# Changing a minibinder against a bacterial InsO family transposase

Target, a bacterial transposase InsO family protein (possibly a single domain of it): MKVKRRKRISLLRGRPAPATGPNQHWSMDFVHDQMLDGRAFRVLTVIDQWSRESVSLEANFRLTGRCVGKALDEAAQQRGWPKAITVDNGTEFTSKALDEWAWRRGVKLDYTRPGKPTDNGLIESFNGRLRDEFLNVNEFTTMQDAREKLKAWQHDYNHHRPHSSLGHLTPSEFVKKRSENEAGSRPTPV

Starting binder, 64 residues: SILKKIVKKMTTEEVKQSYKENKEFIKFYKKEEEEEGIDNEEFFQELNQSELVYSLAKEELAKR

Backbone model:
């Protein structure tokens, strides 16, 4: 039974089983930065726990729970909704709008433990790489500039960055190899 | 003063885009405050910064 409960009750549930394929379990977090003019902005980071793929990477001045739900729907439109999303237990992700979105989509929000370094190490590694390779080496004059550069970095990350944990494949290569092994059939492009 | 120098270094297209983006955020803030009653110090500081950038971008476009 999926019931809207206090955050404490959801933390007493067991962890979901590890992902065995793409689009089963995602991790998400926010990263904060500033425009050249000092305006703060946020980046929603969402990765697939199995493939390490960046499934959503969205910059905005402010990302409400409704905005996050919309971004997750867009990521899921061609992929499907995951069974669970591991989220940081910060106030940014404890909105009624996001809880209602998760209920409607049948998605479990698996919050990290309070007061501990995050149990969400995969997203921490991704966010560190994003900060070192992208945020710290660019200046952003407008939100449009930030979004354009971010989208290019995301594409490069998914298609051109091998991971030792994936046998030195990129996330896209890892997903493609799984599809080729399973059936030999080609999905119809949509 | 430092912010004004930053705006002056932007291209005219960047100034126009910054003007639009900050105008849209100010409208967003006012709507959220009215409907949700959101009023915290960090959000208010973000509004103040956006209003300042909006004013400086508007002034700069008028000069160009």
């Amino acid at each position: 039974m999926k019931v809207k409960r206090r955050k404490r009750i959801s933390l007493l549930r067991g962890r979901p089983a590890p992902a065995t394929g793409p689009n089963q379990h995602w991790s998400m977090d926010f990263v904060h930065d500033q425009m050249l003019d000092g305006r703060a902005f946020r980046v929603l980071t969402v990765i697939d726990q199995w493939s390490r793929e960046s499934v959503s990477l969205e910059a905005n001045f402010r990302l409400t729970g409704r905005c996050v739900g919309k971004a997750l729907d867009e990521a899921a439109q061609q992929r499907g909704w995951p069974k669970a999303i591991t989220v940081d237990n910060g106030t940014e992700f404890t909105s009624k709008a996001l809880d209602e979105w998760a209920w409607r989509r049948g998605v479990k929000l698996d919050y990290t433990r309070p007061g501990k370094p995050t149990d969400n190490g995969l997203i921490e590694s991704f966010n560190g790489r994003l900060r070192d390779e992208f945020l710290n080496v660019n200046e952003f004059t407008t939100m449009q500039d930030a979004r354009e550069k971010l989208k290019a970095w995301q594409h490069d990350y998914n298609h051109h960055r091998p991971h030792s944990s994936l046998g030195h494949l990129t996330p896209s290569e890892f997903v493609k190899k799984r599809s080729e092994n399973e059936a030999g059939s080609r999905p119809t492009p949509v | 003063s430092i912010l004004k120098k930053i705006v002056k270094k932007m291209t005219t297209e960047e100034v126009k885009q910054s003007y639009k983006e900050n105008k849209e955020f100010i409208k967003f803030y006012k709507k959220e405050e009215e409907e949700e009653g959101i009023d915290n110090e960090e959000f208010f500081q973000e509004l103040n910064q956006s209003e300042l950038v909006y004013s400086l971008a508007k002034e700069e476009l008028a000069k160009r």

The site combines positively charged, oily and polar patches. The binder's first helix rests on target Leu36 and Asp37. Its second runs past target Thr141 to Gln144 and Phe61, and its third faces target Arg39, Arg42 and Arg62.

All structures and binding outcomes here are computed, and none has been measured. Each step changes the parent, the best binder so far.

## Step 1: Glu21Asp/Phe25Met

With Glu21Asp/Phe25Met, the binder is less likely to bind, by the model. In the parent, Glu21 hydrogen-bonds to the target backbone at Met143 and Gln144, while Phe25 lies against target Arg39 and Phe61. One change shortens an acid and the other removes an aromatic ring. The variant cannot be placed reliably, so its contacts are unknown, and the starting design remains the parent.

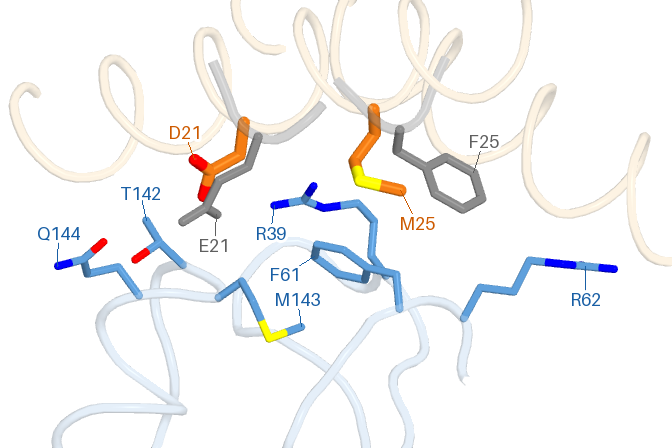
Glu21Asp/Phe25Met near target Arg39, Phe61 and Met143, with old side chains gray, new ones orange and target residues blue. Only one of the repeated predictions is pictured each time, with dashes for its possible hydrogen bonds; some don't hold up in repeat predictions, and the text doesn't count them.

## Step 2: Ile2Leu/Leu3Lys

Ile2Leu/Leu3Lys makes predicted binding far more likely, and the variant becomes the parent. Position 2 has no stable target contact before or after. Lys3 keeps the leucine's contact with target Asp37 and adds a hydrogen bond to its backbone. A long, positive side chain plausibly suits this acidic spot, though neither change is tested alone. Elsewhere, binder Phe25 trades target Arg39 for Arg62, and binder Phe28 reaches target Cys67.

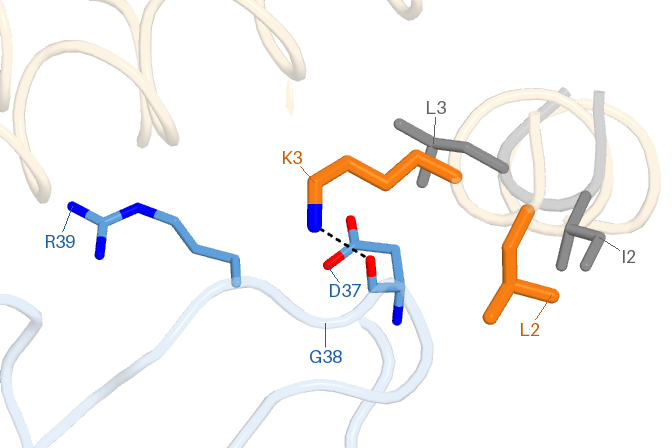
Ile2Leu/Leu3Lys beside target Asp37, Gly38 and Arg39.

## Step 3: Phe43Asp/Glu46Tyr

The model rates Phe43Asp/Glu46Tyr far less likely to bind, and the pair is dropped. Asp43 forms a salt bridge with target Arg62, where the phenylalanine ring used to lie. Tyr46 touches target Arg42 and Arg62 and hydrogen-bonds to the former, but lacks the glutamate's salt bridges to both. One new charge pair apparently cannot repay these losses.

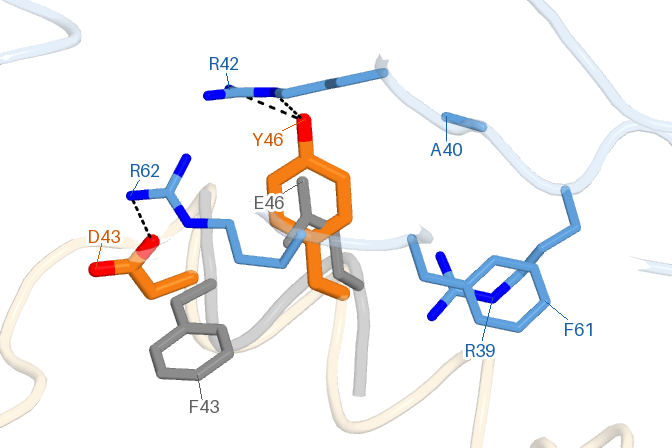
Phe43Asp/Glu46Tyr with target Arg39, Arg42 and Arg62.

## Step 4: Asn40Asp

Asn40Asp is more likely to bind, by the model, and is carried forward. The asparagine, in the loop before the third helix, only grazes target Arg62. Aspartate has nearly the same shape but is negative, and it forms a salt bridge there, the probable source of the gain. Binder Asn22 also acquires a hydrogen bond to target Arg39.

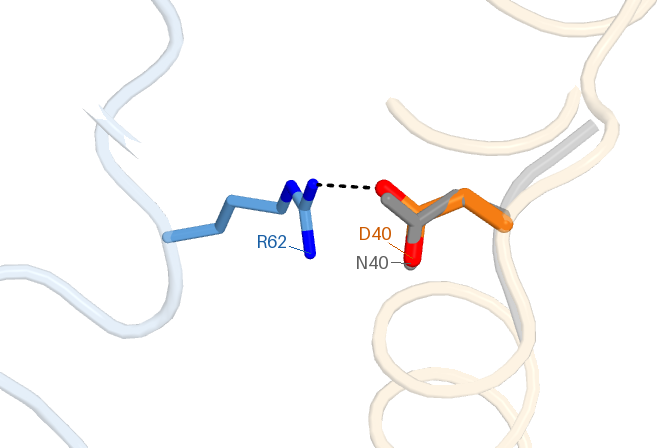
Asn40Asp next to target Arg62.

## Step 5: Glu21Asp

Glu21Asp alone leaves the binder far less likely to bind in the model, so the glutamate stays. Aspartate, one carbon shorter, keeps the hydrogen bonds to the target backbone at Met143 and Gln144 but loses contact with target Thr142. Binder Glu14 also loses its hydrogen bond to target Thr141. These are modest losses for so large an effect.

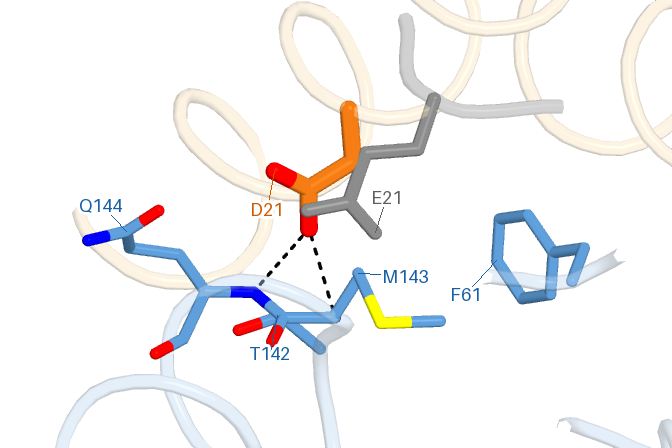
Glu21Asp beside target Thr142, Met143 and Gln144.

## Step 6: Ile6Val/Glu21Asp

Ile6Val/Glu21Asp is predicted to be about as likely to bind as the parent, which is retained. Val6 touches target Leu36 and Asp37 just as isoleucine does, and Asp21 brings the same losses as in step 5. The smaller residue at position 6 seems to offset the penalty, but the contacts do not show how. The cost of Asp21 therefore depends on its context.

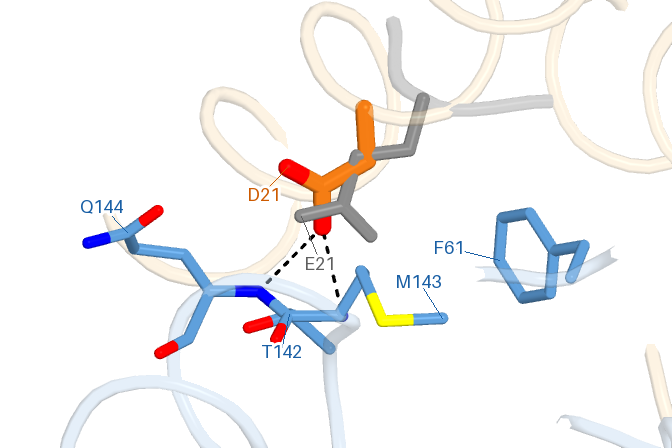
The Glu21Asp change of this pair, with target Phe61 and Thr142 to Gln144.

## Step 7: Gln49Tyr/Ser50Asp

Predicted binding becomes far less likely with Gln49Tyr/Ser50Asp, and neither change is kept. In the parent, Gln49 leans on target Arg39 and Ser50 hydrogen-bonds to it. An aromatic ring and an acid can each partner arginine, yet this variant finds no dependable placement. Crowding is one possibility, but there are no contacts to confirm it.

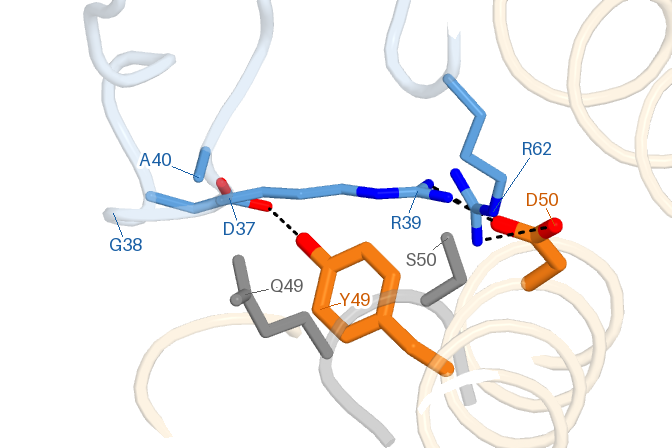
Gln49Tyr/Ser50Asp near target Asp37, Gly38 and Arg39.

## Step 8: Phe25Trp

Phe25Trp is far less likely to bind, by the model, and is discarded. The phenylalanine sits against target Phe61 and Arg62. With tryptophan, the position of the binder becomes uncertain, suggesting that the larger double ring does not fit this space.

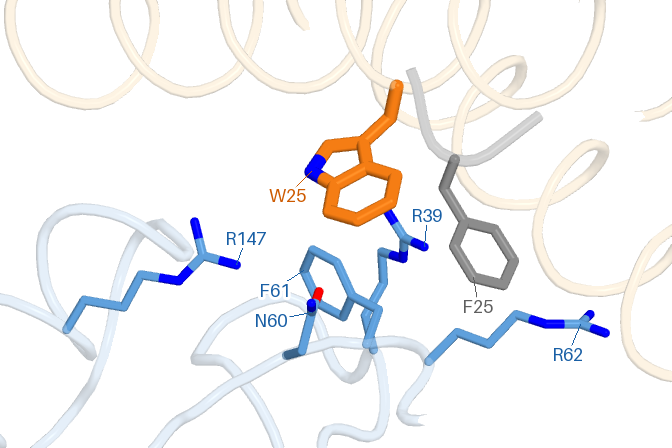
Phe25Trp among target Arg39, Phe61 and Arg62.

## Step 9: Phe25Trp/Glu42Met

The model finds Phe25Trp/Glu42Met far less likely to bind, leaving the parent in place. Neutral methionine removes a negative charge close to target Glu92, but also gives up the salt bridge to target Arg42. Again no reliable complex emerges. Since Trp25 alone has that effect, this step says little about position 42.

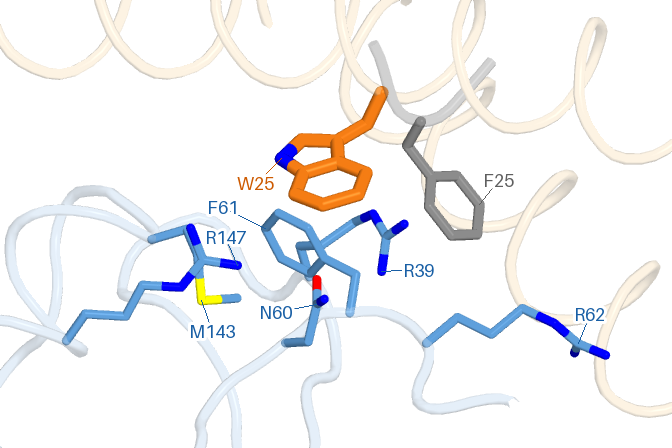
The Phe25Trp change of this pair, near target Phe61, Arg62 and Met143.

## Step 10: Ile6Tyr/Phe43Trp

Ile6Tyr/Phe43Trp lowers the computed likelihood of binding and is set aside. Tyr6 still touches target Leu36 and Asp37, while Trp43 keeps target Arg62 and adds Thr64. The contacts do not explain the decline, though either bulkier side chain may fit less comfortably.

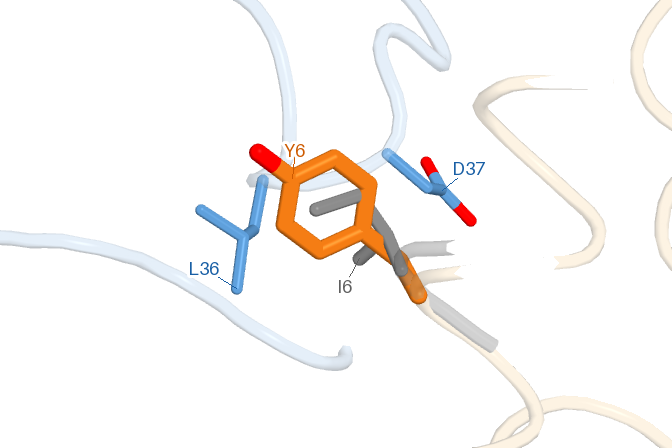
Ile6Tyr against target Leu36 and Asp37.

## Step 11: Met10Leu/Asp40Leu

With Met10Leu/Asp40Leu, the model considers binding far less likely, and the parent stands. Leu10 settles against target Thr141, which methionine only brushes. Leu40, however, has no charge to offer target Arg62 and makes no lasting target contact. Binder Asn22 also loses its bond to target Arg39. Both gains of step 4 are undone, which probably outweighs the added packing.

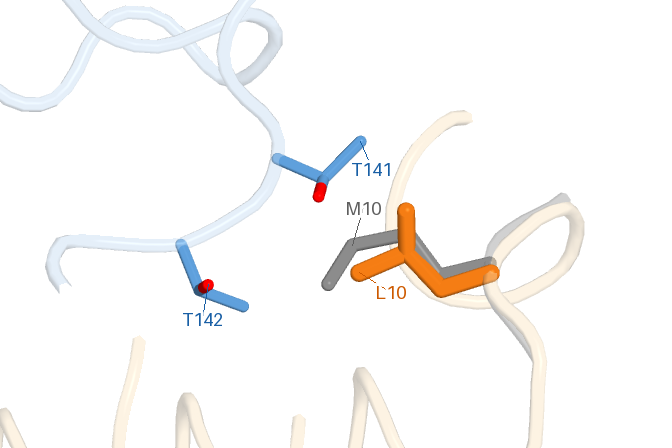
Met10Leu beside target Thr141 and Thr142.

## Step 12: Phe25Tyr/Glu42Pro

Phe25Tyr/Glu42Pro is less likely to bind, by the model, and is not adopted. Tyr25 stays on target Phe61 and gains hydrogen bonds to target Asn60 and Arg147, but leaves Arg62. Pro42 gives up the salt bridge to target Arg42, and nearby binder Asp40 loses its own to target Arg62. Proline may distort the start of the third helix, so the tyrosine cannot be judged separately.

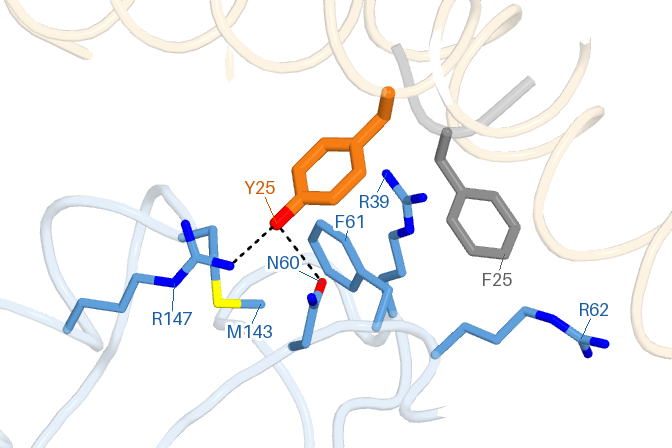
Phe25Tyr with target Asn60, Phe61, Arg62 and Arg147.

## Step 13: Asn22Asp/Lys31Arg

Asn22Asp/Lys31Arg makes the binder more likely to bind in the model, and this variant is the new parent. At position 22, a hydrogen bond to target Arg39 becomes a salt bridge, while position 31 has no consistent target contact either way. The new charge pair is the likelier cause, although the changes are not separated. Binder Phe25 also shifts from target Arg62 to Met143, and binder Tyr29 comes to rest on that arginine.

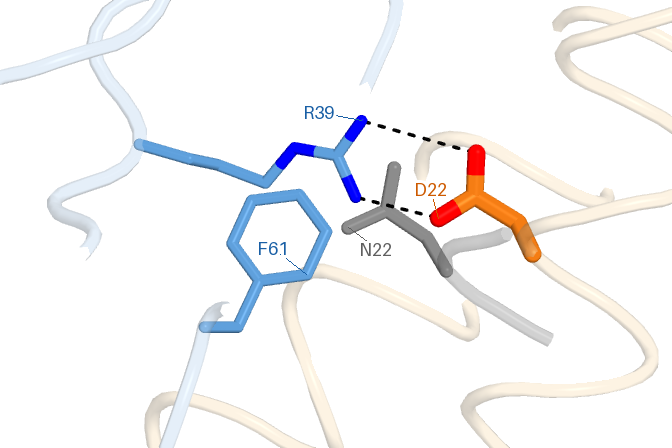
Asn22Asp near target Arg39 and Phe61.

## Step 14: Glu46Asp

By the model, Glu46Asp is less likely to bind, so the glutamate is retained. Glu46 forms salt bridges with both target Arg42 and Arg62 and lies along the latter. Asp46 keeps only the bridge to Arg62. The charge is unchanged, so the shorter reach is probably responsible.

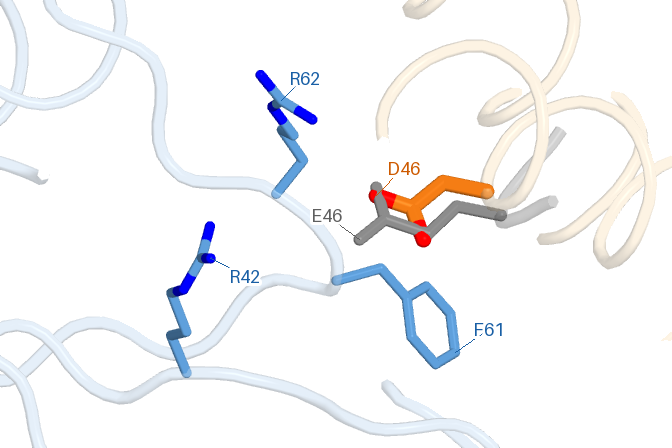
Glu46Asp with target Arg42 and Arg62.

## Step 15: Glu35His/Asp40Glu

Glu35His/Asp40Glu is predicted to be far less likely to bind, and both changes are dropped. The parent's salt bridges from Glu35 to target Arg66 and from Asp40 to target Arg62 disappear. Neither new residue holds a target contact, and the binder shifts position. Histidine lacks the negative charge, while glutamate at 40 may place its charge poorly; their separate effects are unknown.

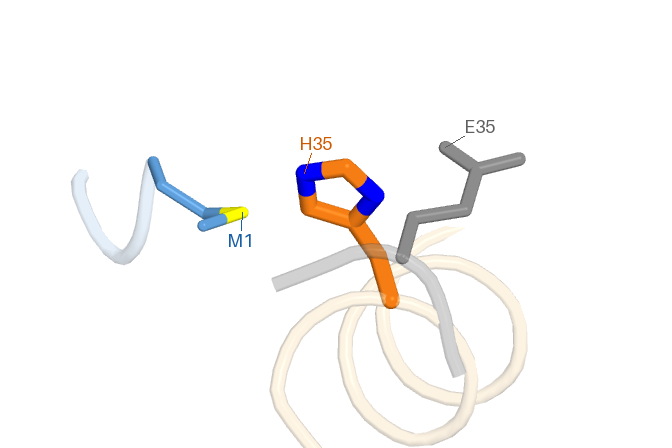
Glu35His with target Met1, the old binder overlaid on the new pose.

## The resulting binder

The best design comes from step 13 and carries Ile2Leu/Leu3Lys/Asn22Asp/Lys31Arg/Asn40Asp. By the model, it is far more likely to bind than the starting design, and its interface is predicted with confidence.

Final sequence: SLKKKIVKKMTTEEVKQSYKEDKEFIKFYKREEEEEGIDDEEFFQELNQSELVYSLAKEELAKR

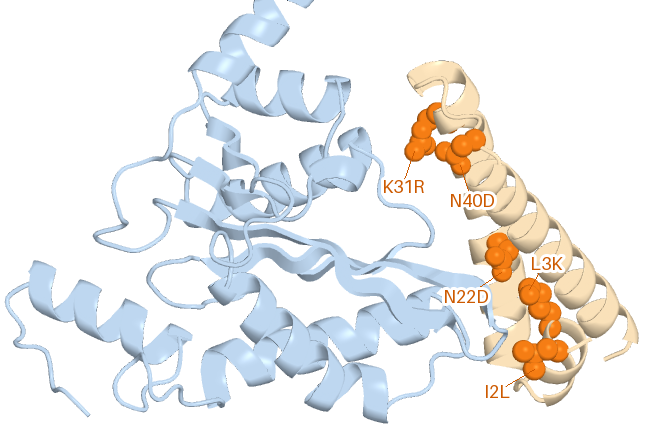
The whole final complex, with the target pale blue, the binder pale orange and the side chains that differ from the start as orange spheres.

## What this target wants

The predictions favor acids of suitable length facing the target's arginines. Binder Asp22 pairs with Arg39, Asp40 with Arg62, Glu42 with Arg42, and Glu46 with both Arg42 and Arg62. Binder Glu32, Glu35 and Glu36 meet target Arg66. Single changes support aspartate over asparagine at 40 and glutamate over aspartate at 46.

Around these charges, the favored design places Phe25 on target Phe61 and Met143, and Tyr29 and Phe43 on target Arg62. Binder Glu14, Gln17 and Glu21 supply hydrogen bonds along target Thr141 to Gln144, with glutamate the safer length at 21. Binder Lys3 and the compact, oily Ile6 cover target Asp37.

The predictions argue against tryptophan at 25, against giving up existing salt bridges, and against the Tyr49/Asp50 and Tyr6/Trp43 combinations. An added contact or a conserved charge does not by itself make binding more likely in the model; size and reach appear to matter too.